A lone tryptophan, the only one in the whole chain, stands at one end of this target's binding site, next to a tyrosine and a phenylalanine. It belongs to a cytoplasmic protein from the bacterium Alicycliphilus denitrificans; the sequence shown may be just one domain of it. The binder is a 75-residue minibinder, changed a little at a time. Nothing here has been measured: the structures and the effects on binding are all computed, and whether any of these designs really binds is unknown.

Target sequence: MEIAGCTAQRLRLLLEREMPFGKHRGTVIADLPANYLHWFAREGFPRGEIGQLLALMYEIDHNGLRELLAPLRA

Starting binder: QNFLSSLSRRGLMLYMQIMRAIRIVLNGDEAQIAREAAENPEEEDPYSPETVRMIQKADRDVDAEEKGGGAAKQQ

Modelled complex:
């Protein structure tokens, strides 16, 4: 299966890692709006860890699974 | 069963992977988390010119879409 590296570390990072700069600087990746994530899916994800996290978050959102992250937010 | 059948095959696989990963985090299995992290070391520079350009473009394009009523009309 070709889902972007859905490991325990990366799921935790979705709730810890923030956008490093730009309009959403300081926003936790798991809190990014769907239309923002969708832009990257259309245009491409950056290389490296930030791109992997954005891609994973996009897949979670796109499949309607955001609410599964709720236990990690507490 | 019908809830799971409403998910695509890709969605079902992701659901199972998320549930597995959530269990590891909630159990506090830091050794497993660290092992997985060591197998996937960070190697990117988030401030690379390409990454900066992509994020800046995403910011502009999405802002324009929101002001234009949500349609993705970039032409």

The tryptophan is the target's Trp39. In the starting model, the binder's helix 4 covers it, along with Tyr36 and Phe40. Helix 2 lies against a greasier patch that includes the target's Leu11, Ile60, Leu65, Leu68 and Leu72. The helix 3 region and the loop after it run past the target's Gln9, Arg12, Gly48 and Glu49. Each step below puts one or two mutations into the running best, which at first is the starting binder.

Step 1: A21D

Ala21 sits on the binder's helix 2, where its small side chain rests against the target's Ala8 and Leu11. The mutation puts a negative charge there.

Should I prioritize A21D when choosing which binders to make?

Result: Yes, prioritize it; predicted binding improves, and A21D joins the running best. Asp21 keeps both neighbors and also reaches the target's Thr7. A likely reason is that an acidic group suits polar Thr7 better than a bare methyl does.

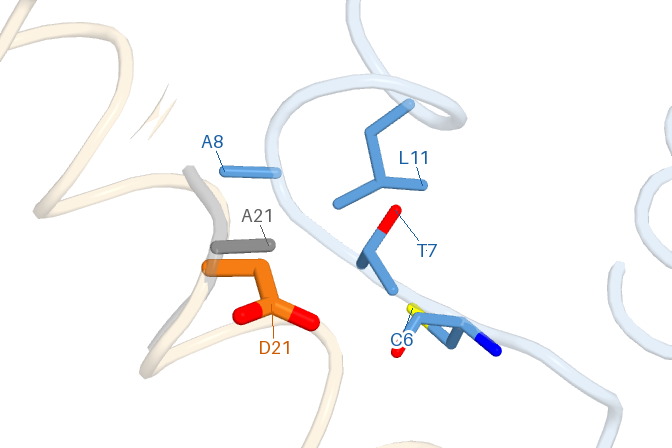
Close-up of A21D with the target's Cys6, Thr7, Ala8 and Leu11 in blue, the old side chain in gray and the new one in orange. In every panel, a dashed line is a polar contact in that particular model; the text follows the consensus of the predictions, so the two can differ.

Step 2: V25L

One turn further along helix 2, Val25 touches the target's Ala8, Arg12 and Leu72. Leucine is also nonpolar, but one carbon larger.

If we make V25L, do we lose affinity?

Result: No, predicted affinity is kept at about the same level, and the running best stands. Leu25 meets the same three residues. Swapping one nonpolar side chain for a similar one probably changes too little to matter.

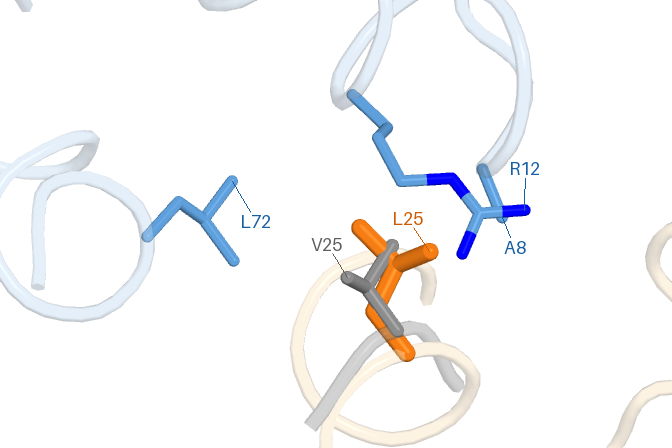
Close-up of V25L with the target's Ala8, Arg12 and Leu72.

Step 3: P41L/E50W

Pro41, in the loop before helix 4, only grazes the target's Gln52. Glu50, on helix 4, is just as loosely placed near Arg47.

State how the P41L/E50W substitution alters the interaction between the binder and the target.

Result: It leaves the predicted interaction about as it was, so the running best is unchanged. Neither Leu41 nor Trp50 finds a lasting contact. Since the old residues contributed little, there was probably little to lose.

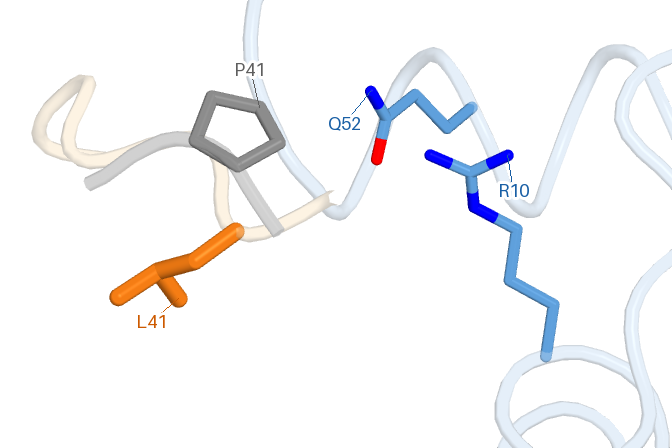
Close-up of P41L with the target's Arg10 and Gln52.

Step 4: E66D

Glu66, on helix 4, forms a salt bridge with the target's Lys23 and a hydrogen bond with Asn35. Aspartate has the same charge on a shorter side chain.

Compare the E66D variant with the running best: which binds the target more tightly?

Result: Neither; the two are predicted to be about equivalent, and the running best stays. Asp66 keeps Asn35 but gives up Lys23. The binder's Asp63 also pairs with Lys23, which may be why the loss costs so little.

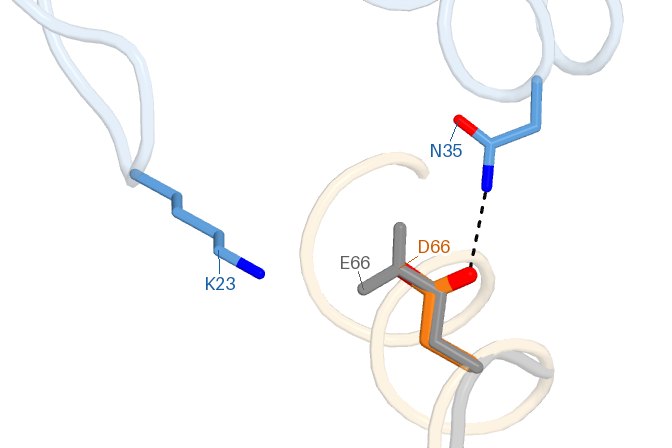
Close-up of E66D with the target's Lys23 and Asn35.

Step 5: L14I/L26H

Both residues are on helix 2. Leu14 nestles among the target's Ile3, Glu59, Ile60 and Leu65, while Leu26 covers Leu72.

How does L14I/L26H change affinity for the target?

Result: It probably lowers it, by a large predicted margin, and the running best is kept. Ile14 gains Cys6 and Leu56 but leaves Ile3, and His26 only brushes Pro71. A polar histidine is probably a poor match for this nonpolar edge, though the pair can't be separated here.

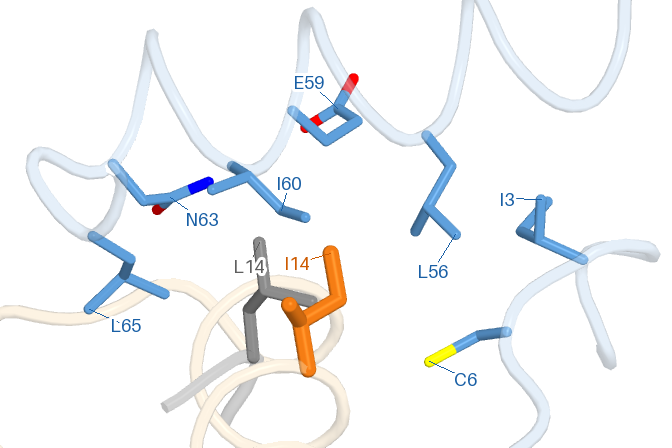
Close-up of L14I with the target's Ile3, Cys6, Leu56, Glu59, Ile60, Asn63 and Leu65.

Step 6: P46D/M54T

Pro46, in the loop before helix 4, lightly meets the target's Pro20 and Phe21. Met54, on helix 4, spreads over Trp39, Phe40, Gly44, Phe45 and Pro46.

Would P46D/M54T make the binder better?

Result: Probably, yes; predicted binding improves, and both mutations are carried forward. Thr54 keeps Trp39, Phe40 and Pro46, while Asp46 has no lasting contact. The contacts don't explain the gain: several are lost, and the binder's Glu42 and Asp45 now sit near the target's Glu49, which has the same charge.

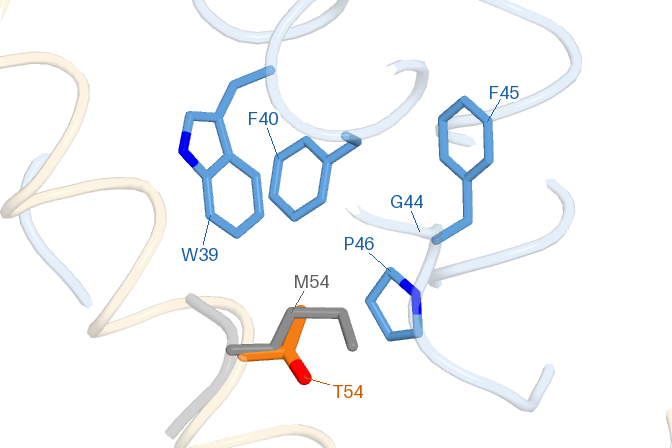
Close-up of M54T with the target's Trp39, Phe40, Gly44, Phe45 and Pro46.

Step 7: E36Q/E42F

Glu36, on helix 3, has a side-chain hydrogen bond to the backbone of the target's Ala8. Glu42, in the following loop, lies against Glu49, negative beside negative.

Should I prioritize E36Q/E42F when choosing which binders to make?

Result: Yes, prioritize it; predicted binding rises by a large margin, and both mutations join the running best. Gln36 keeps the Ala8 bond and adds Thr7. Phe42 settles among Arg10, Leu13, Glu49, Gln52 and Leu53. Replacing a repelled charge with a nonpolar ring beside two leucines is a likely contributor, though the pair was made together.

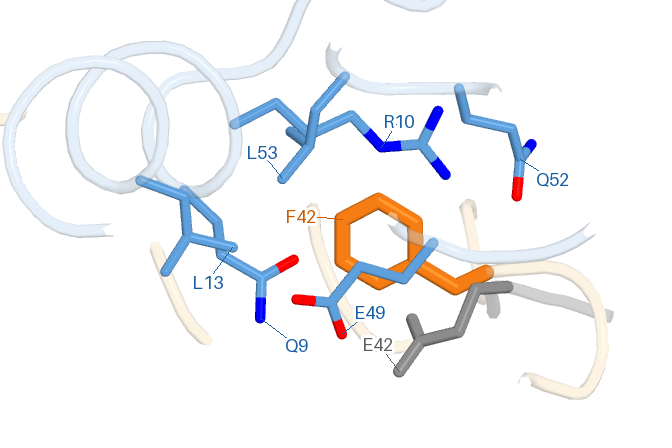
Close-up of E42F with the target's Gln9, Arg10, Leu13, Glu49, Gln52 and Leu53.

Step 8: T54V/E65Q

Both residues are on helix 4. Thr54, now part of the running best, touches the target's Trp39 and Phe40. Glu65 forms a salt bridge with Arg42.

If we make T54V/E65Q, do we lose affinity?

Result: No, predicted affinity is kept, with no real change, and the running best stands. Val54 holds Phe40 and picks up Pro46 in place of Trp39. Gln65, with no charge, has only loose contact with Trp39 and Arg42. The Arg42 salt bridge may therefore add little, unless the two changes offset each other.

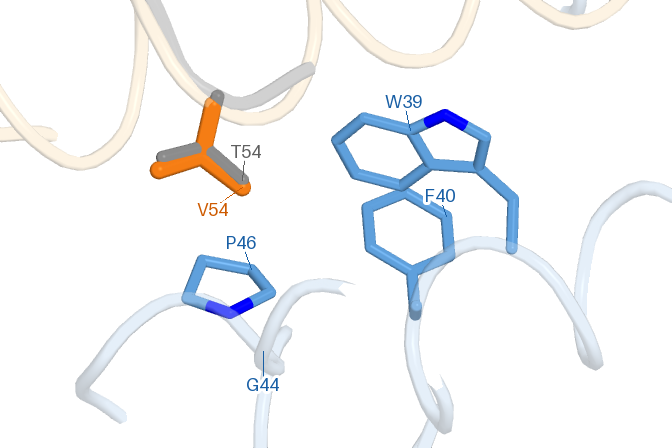
Close-up of T54V with the target's Trp39, Phe40, Gly44 and Pro46.

Step 9: I18W/A58M

Ile18, in the middle of helix 2, fits among the target's Leu11, Ile60, Leu65 and Leu68. Ala58, on helix 4, sits close to Tyr36, Trp39 and Phe40. Both mutations bring in a bigger side chain.

State how the I18W/A58M substitution alters the interaction between the binder and the target.

Result: The interaction is predicted to be greatly diminished, and the running best is kept. Trp18 gains Ile3, Cys6 and Leu56 but loses Leu11; Met58 gains the target's Glu43 but loses Tyr36. More contacts don't help here, perhaps because the added bulk fits poorly.

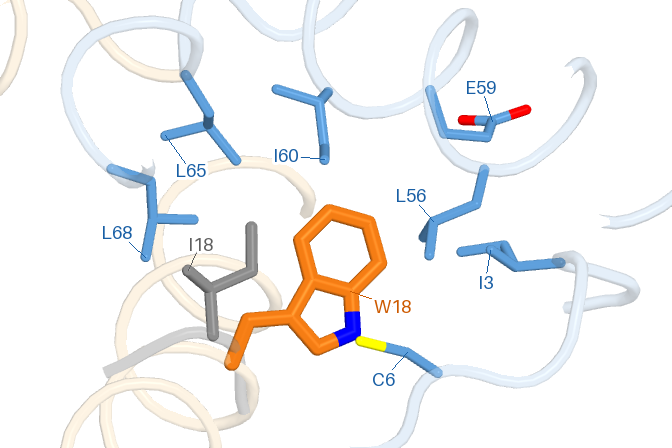
Close-up of I18W with the target's Ile3, Cys6, Leu56, Glu59, Ile60, Leu65 and Leu68.

Step 10: A58W

This step changes Ala58 alone, the small helix 4 residue beside the target's Tyr36, Trp39 and Phe40.

Compare the A58W variant with the running best: which binds the target more tightly?

Result: The running best does, by a large predicted margin. Trp58 keeps Phe40 and meets Pro46, but Tyr36 and Trp39 are lost. Nearby, the binder's Thr54 also loses Trp39. Tryptophan is probably too large for a space that alanine fills.

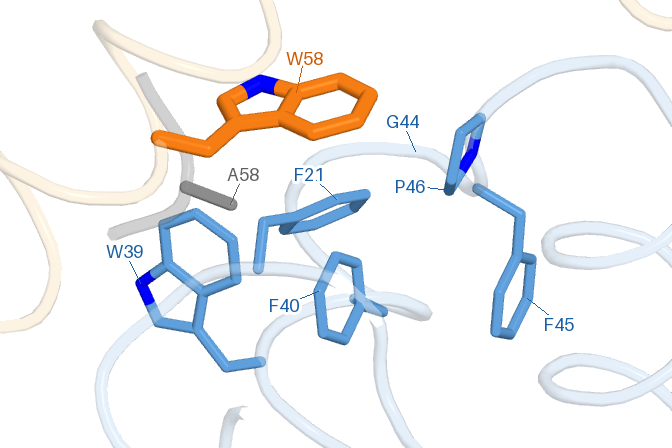
Close-up of A58W, the old binder laid onto the new pose, with the target's Phe21, Trp39, Phe40, Gly44, Phe45 and Pro46.

Step 11: E30D/E43D

Glu30, on helix 3, forms a salt bridge with the target's Arg12. Glu43, in the loop, has a side-chain hydrogen bond to the backbone of Gly48, and its own backbone bonds to Gln52. Both mutations keep the charge and shorten the side chain.

How does E30D/E43D change affinity for the target?

Result: It probably lowers it, and by a lot; the running best remains. Neither aspartate keeps a lasting contact, and the binder's Gln36 and Asn40 lose theirs to Thr7. The shorter side chains may simply not reach, but the two effects can't be told apart.

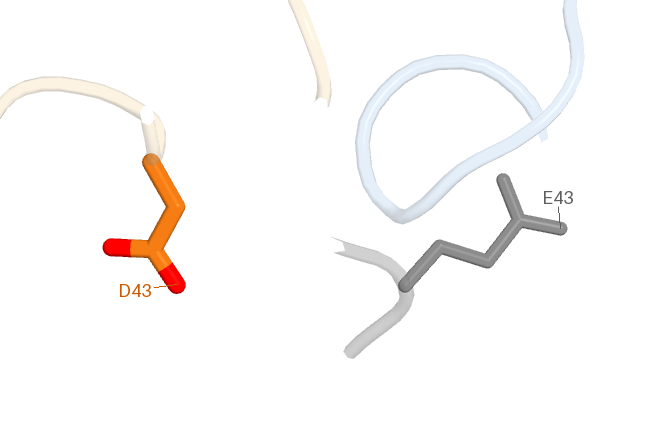
Close-up of E43D, the old binder laid onto the new pose, with no target residue close enough to be drawn.

Step 12: V25L/Q36D

V25L returns, this time with a change at Gln36, which touches the target's Thr7 and has a side-chain hydrogen bond to the backbone of Ala8. Val25 now lies against Ala8 and Leu72.

Would V25L/Q36D make the binder better?

Result: Probably not; predicted binding looks about unchanged, and the running best stays. Leu25 adds Arg12. Asp36 keeps Thr7 but drops the Ala8 bond, while the binder's Asp21 picks one up to the same backbone, which may make up for it.

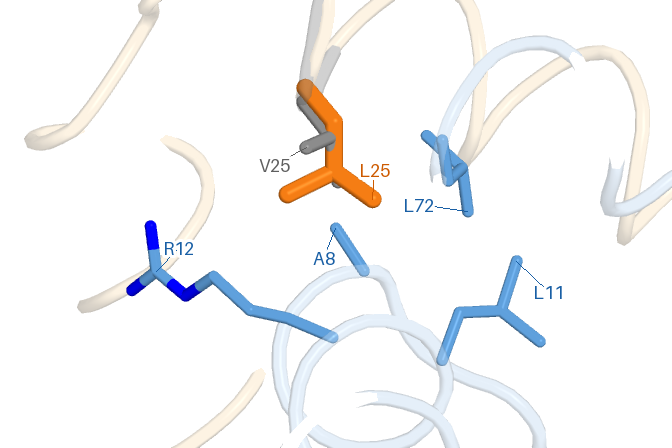
Close-up of V25L with the target's Ala8, Leu11, Arg12 and Leu72.

Step 13: N40Q

Asn40, in the loop after helix 3, touches the target's Thr7, and its backbone bonds to Arg10. Glutamine has the same amide group on a side chain one carbon longer.

Should I prioritize N40Q when choosing which binders to make?

Result: No, deprioritize it; predicted binding falls sharply, and the running best is kept. Gln40 loses Thr7, and its backbone now bonds to the target's Arg17. The binder's Glu30 and Ile33 also lose contacts. As the chemical group is unchanged, the extra length is the likely problem.

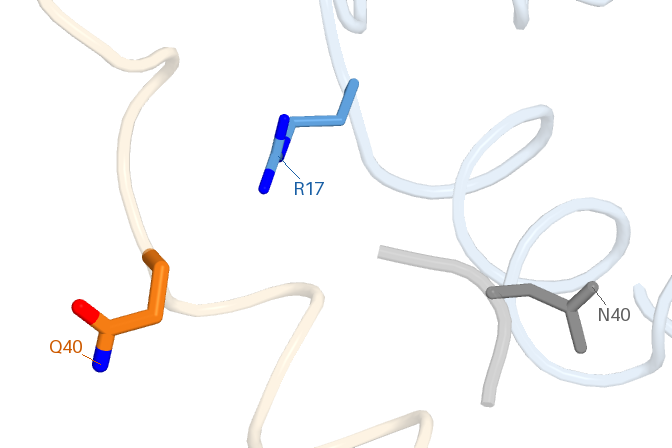
Close-up of N40Q, the old binder laid onto the new pose, with the target's Arg17.

Step 14: Q36L/N40I

These mutations replace two amides with nonpolar side chains. Gln36 and Asn40 both touch the target's Thr7; Gln36 also bonds to the backbone of Ala8, and Asn40's backbone to Arg10.

If we make Q36L/N40I, do we lose affinity?

Result: Yes, predicted affinity falls by a large margin, so the running best stands. Leu36 has no lasting contact, and Ile40 is left with a backbone bond to the target's Arg17. Nonpolar side chains are probably a poor match for polar Thr7.

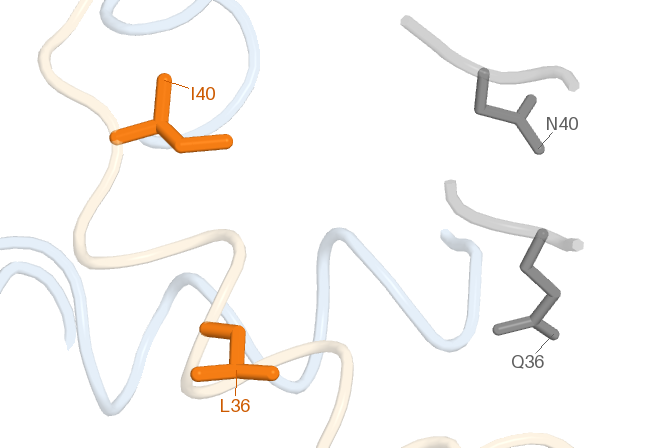
Close-up of N40I and Q36L, the old binder laid onto the new pose, with no target residue close enough to be drawn.

Step 15: L26A/I33L

Leu26, near the end of helix 2, covers the target's Pro71 and Leu72. Ile33, on helix 3, lies over Gln9 and Arg12.

State how the L26A/I33L substitution alters the interaction between the binder and the target.

Result: The interaction is predicted to be diminished, and the running best is kept. Ala26 touches nothing for long, and Leu33 trades its old neighbors for Ala8. Alanine is probably too small to cover Pro71 and Leu72, though I33L may share the blame.

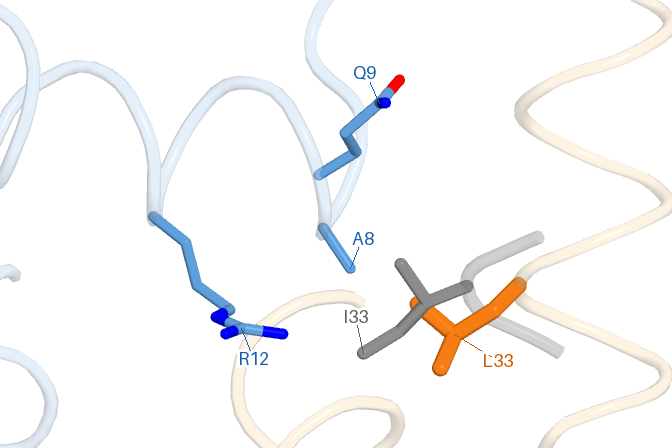
Close-up of I33L with the target's Ala8, Gln9 and Arg12.

Step 16: I24V/E43K

Ile24, on helix 2, touches the target's Ala8. Glu43 is the loop residue bonded to Gly48 and Gln52, and lysine reverses its charge.

Compare the I24V/E43K variant with the running best: which binds the target more tightly?

Result: The running best does, by a wide predicted margin. Val24 still meets Ala8, but Lys43 has no lasting contact. The loss of Glu43's bonds is the likelier cause, though I24V was not tested alone.

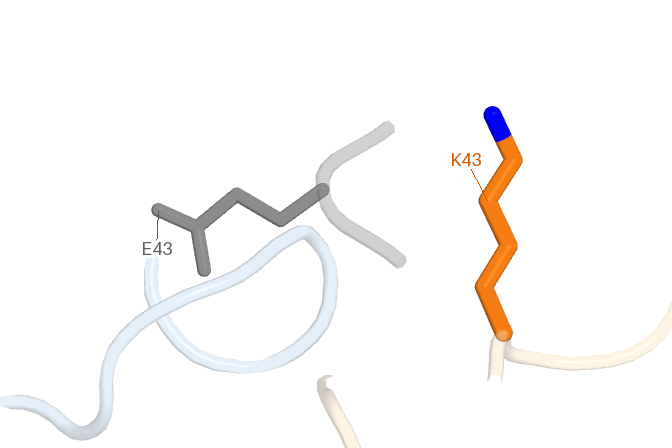
Close-up of E43K, the old binder laid onto the new pose, with no target residue close enough to be drawn.

Step 17: L14V/D21S

Leu14 touches the target's Ile3, Glu59 and Leu65. Asp21, one of the mutations carried forward, meets Thr7 and Ala8.

How does L14V/D21S change affinity for the target?

Result: It probably lowers it, and the running best stays. Val14 loses Glu59. Ser21 adds Leu11 and side-chain hydrogen bonds to the backbone of Cys6 and Ala8, so contacts at position 21 don't explain the drop. The smaller Val14 may fill its site less well.

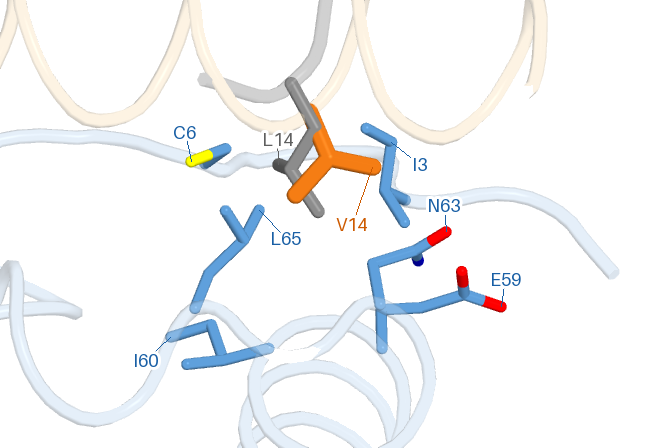
Close-up of L14V with the target's Ile3, Cys6, Glu59, Ile60, Asn63 and Leu65.

Step 18: D21A/F42E

This step reverses two mutations carried by the running best. Asp21 touches the target's Thr7 and Ala8; Phe42 sits among Arg10, Leu13, Glu49, Gln52 and Leu53.

Would D21A/F42E make the binder better?

Result: Probably not; it looks much worse in the predictions, and the running best holds. Ala21 keeps its neighbors and adds Leu11, but Glu42 retains only a hydrogen bond to Gln52. Losing the nonpolar ring beside the two leucines is a likely part of the cost.

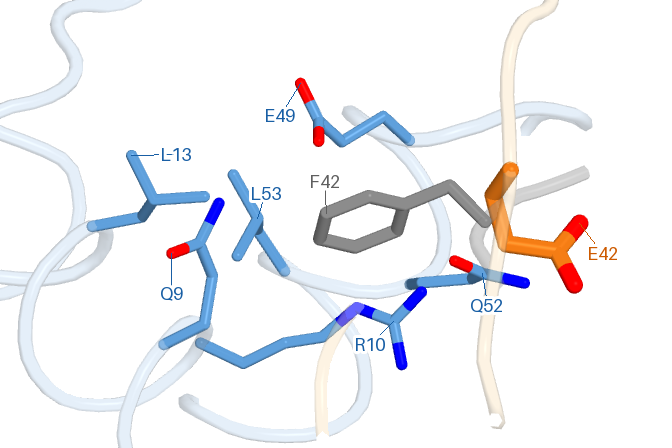
Close-up of F42E with the target's Gln9, Arg10, Leu13, Glu49, Gln52 and Leu53.

The best design

The overall best is the binder from step 7, with A21D, E36Q, E42F, P46D and M54T. It is predicted to bind far better than the starting design.

Final binder: QNFLSSLSRRGLMLYMQIMRDIRIVLNGDEAQIARQAAENPFEEDDYSPETVRTIQKADRDVDAEEKGGGAAKQQ

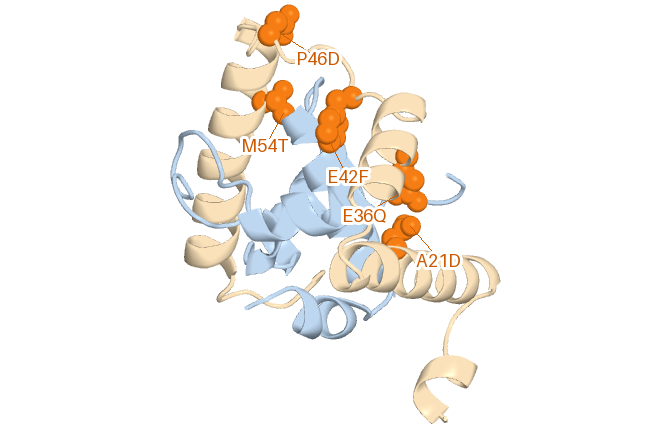
The whole final complex, with the target in pale blue, the binder in pale orange and the side chains that differ from the start as orange spheres.

What this target wants from a binder

The predictions favor a nonpolar helix 2 against the target's Leu65, Leu68 and Leu72. Leucine looks best at positions 14 and 26: isoleucine and valine at 14, and histidine and alanine at 26, all came with losses, though always alongside another mutation. Position 21 favors aspartate over alanine near Thr7, the clearest single gain.

In the loop, the predictions favor an aromatic ring at 42, between the target's Leu13 and Leu53 and in place of a negative charge near Glu49. They favor asparagine at 40, where one extra carbon is costly, and glutamate at 43, where neither aspartate nor lysine held Gly48. Position 36 seems to accept polar or acidic side chains; leucine there was tried only in a losing pair.

Beside Trp39, position 58 should stay small: tryptophan fails there on its own. Positions 25 and 66 tolerate close relatives, and 41, 50, 54 and 65 also look forgiving. Above all, the predictions advise against bulk where the fit is already close, and against assuming that more contacts mean tighter binding.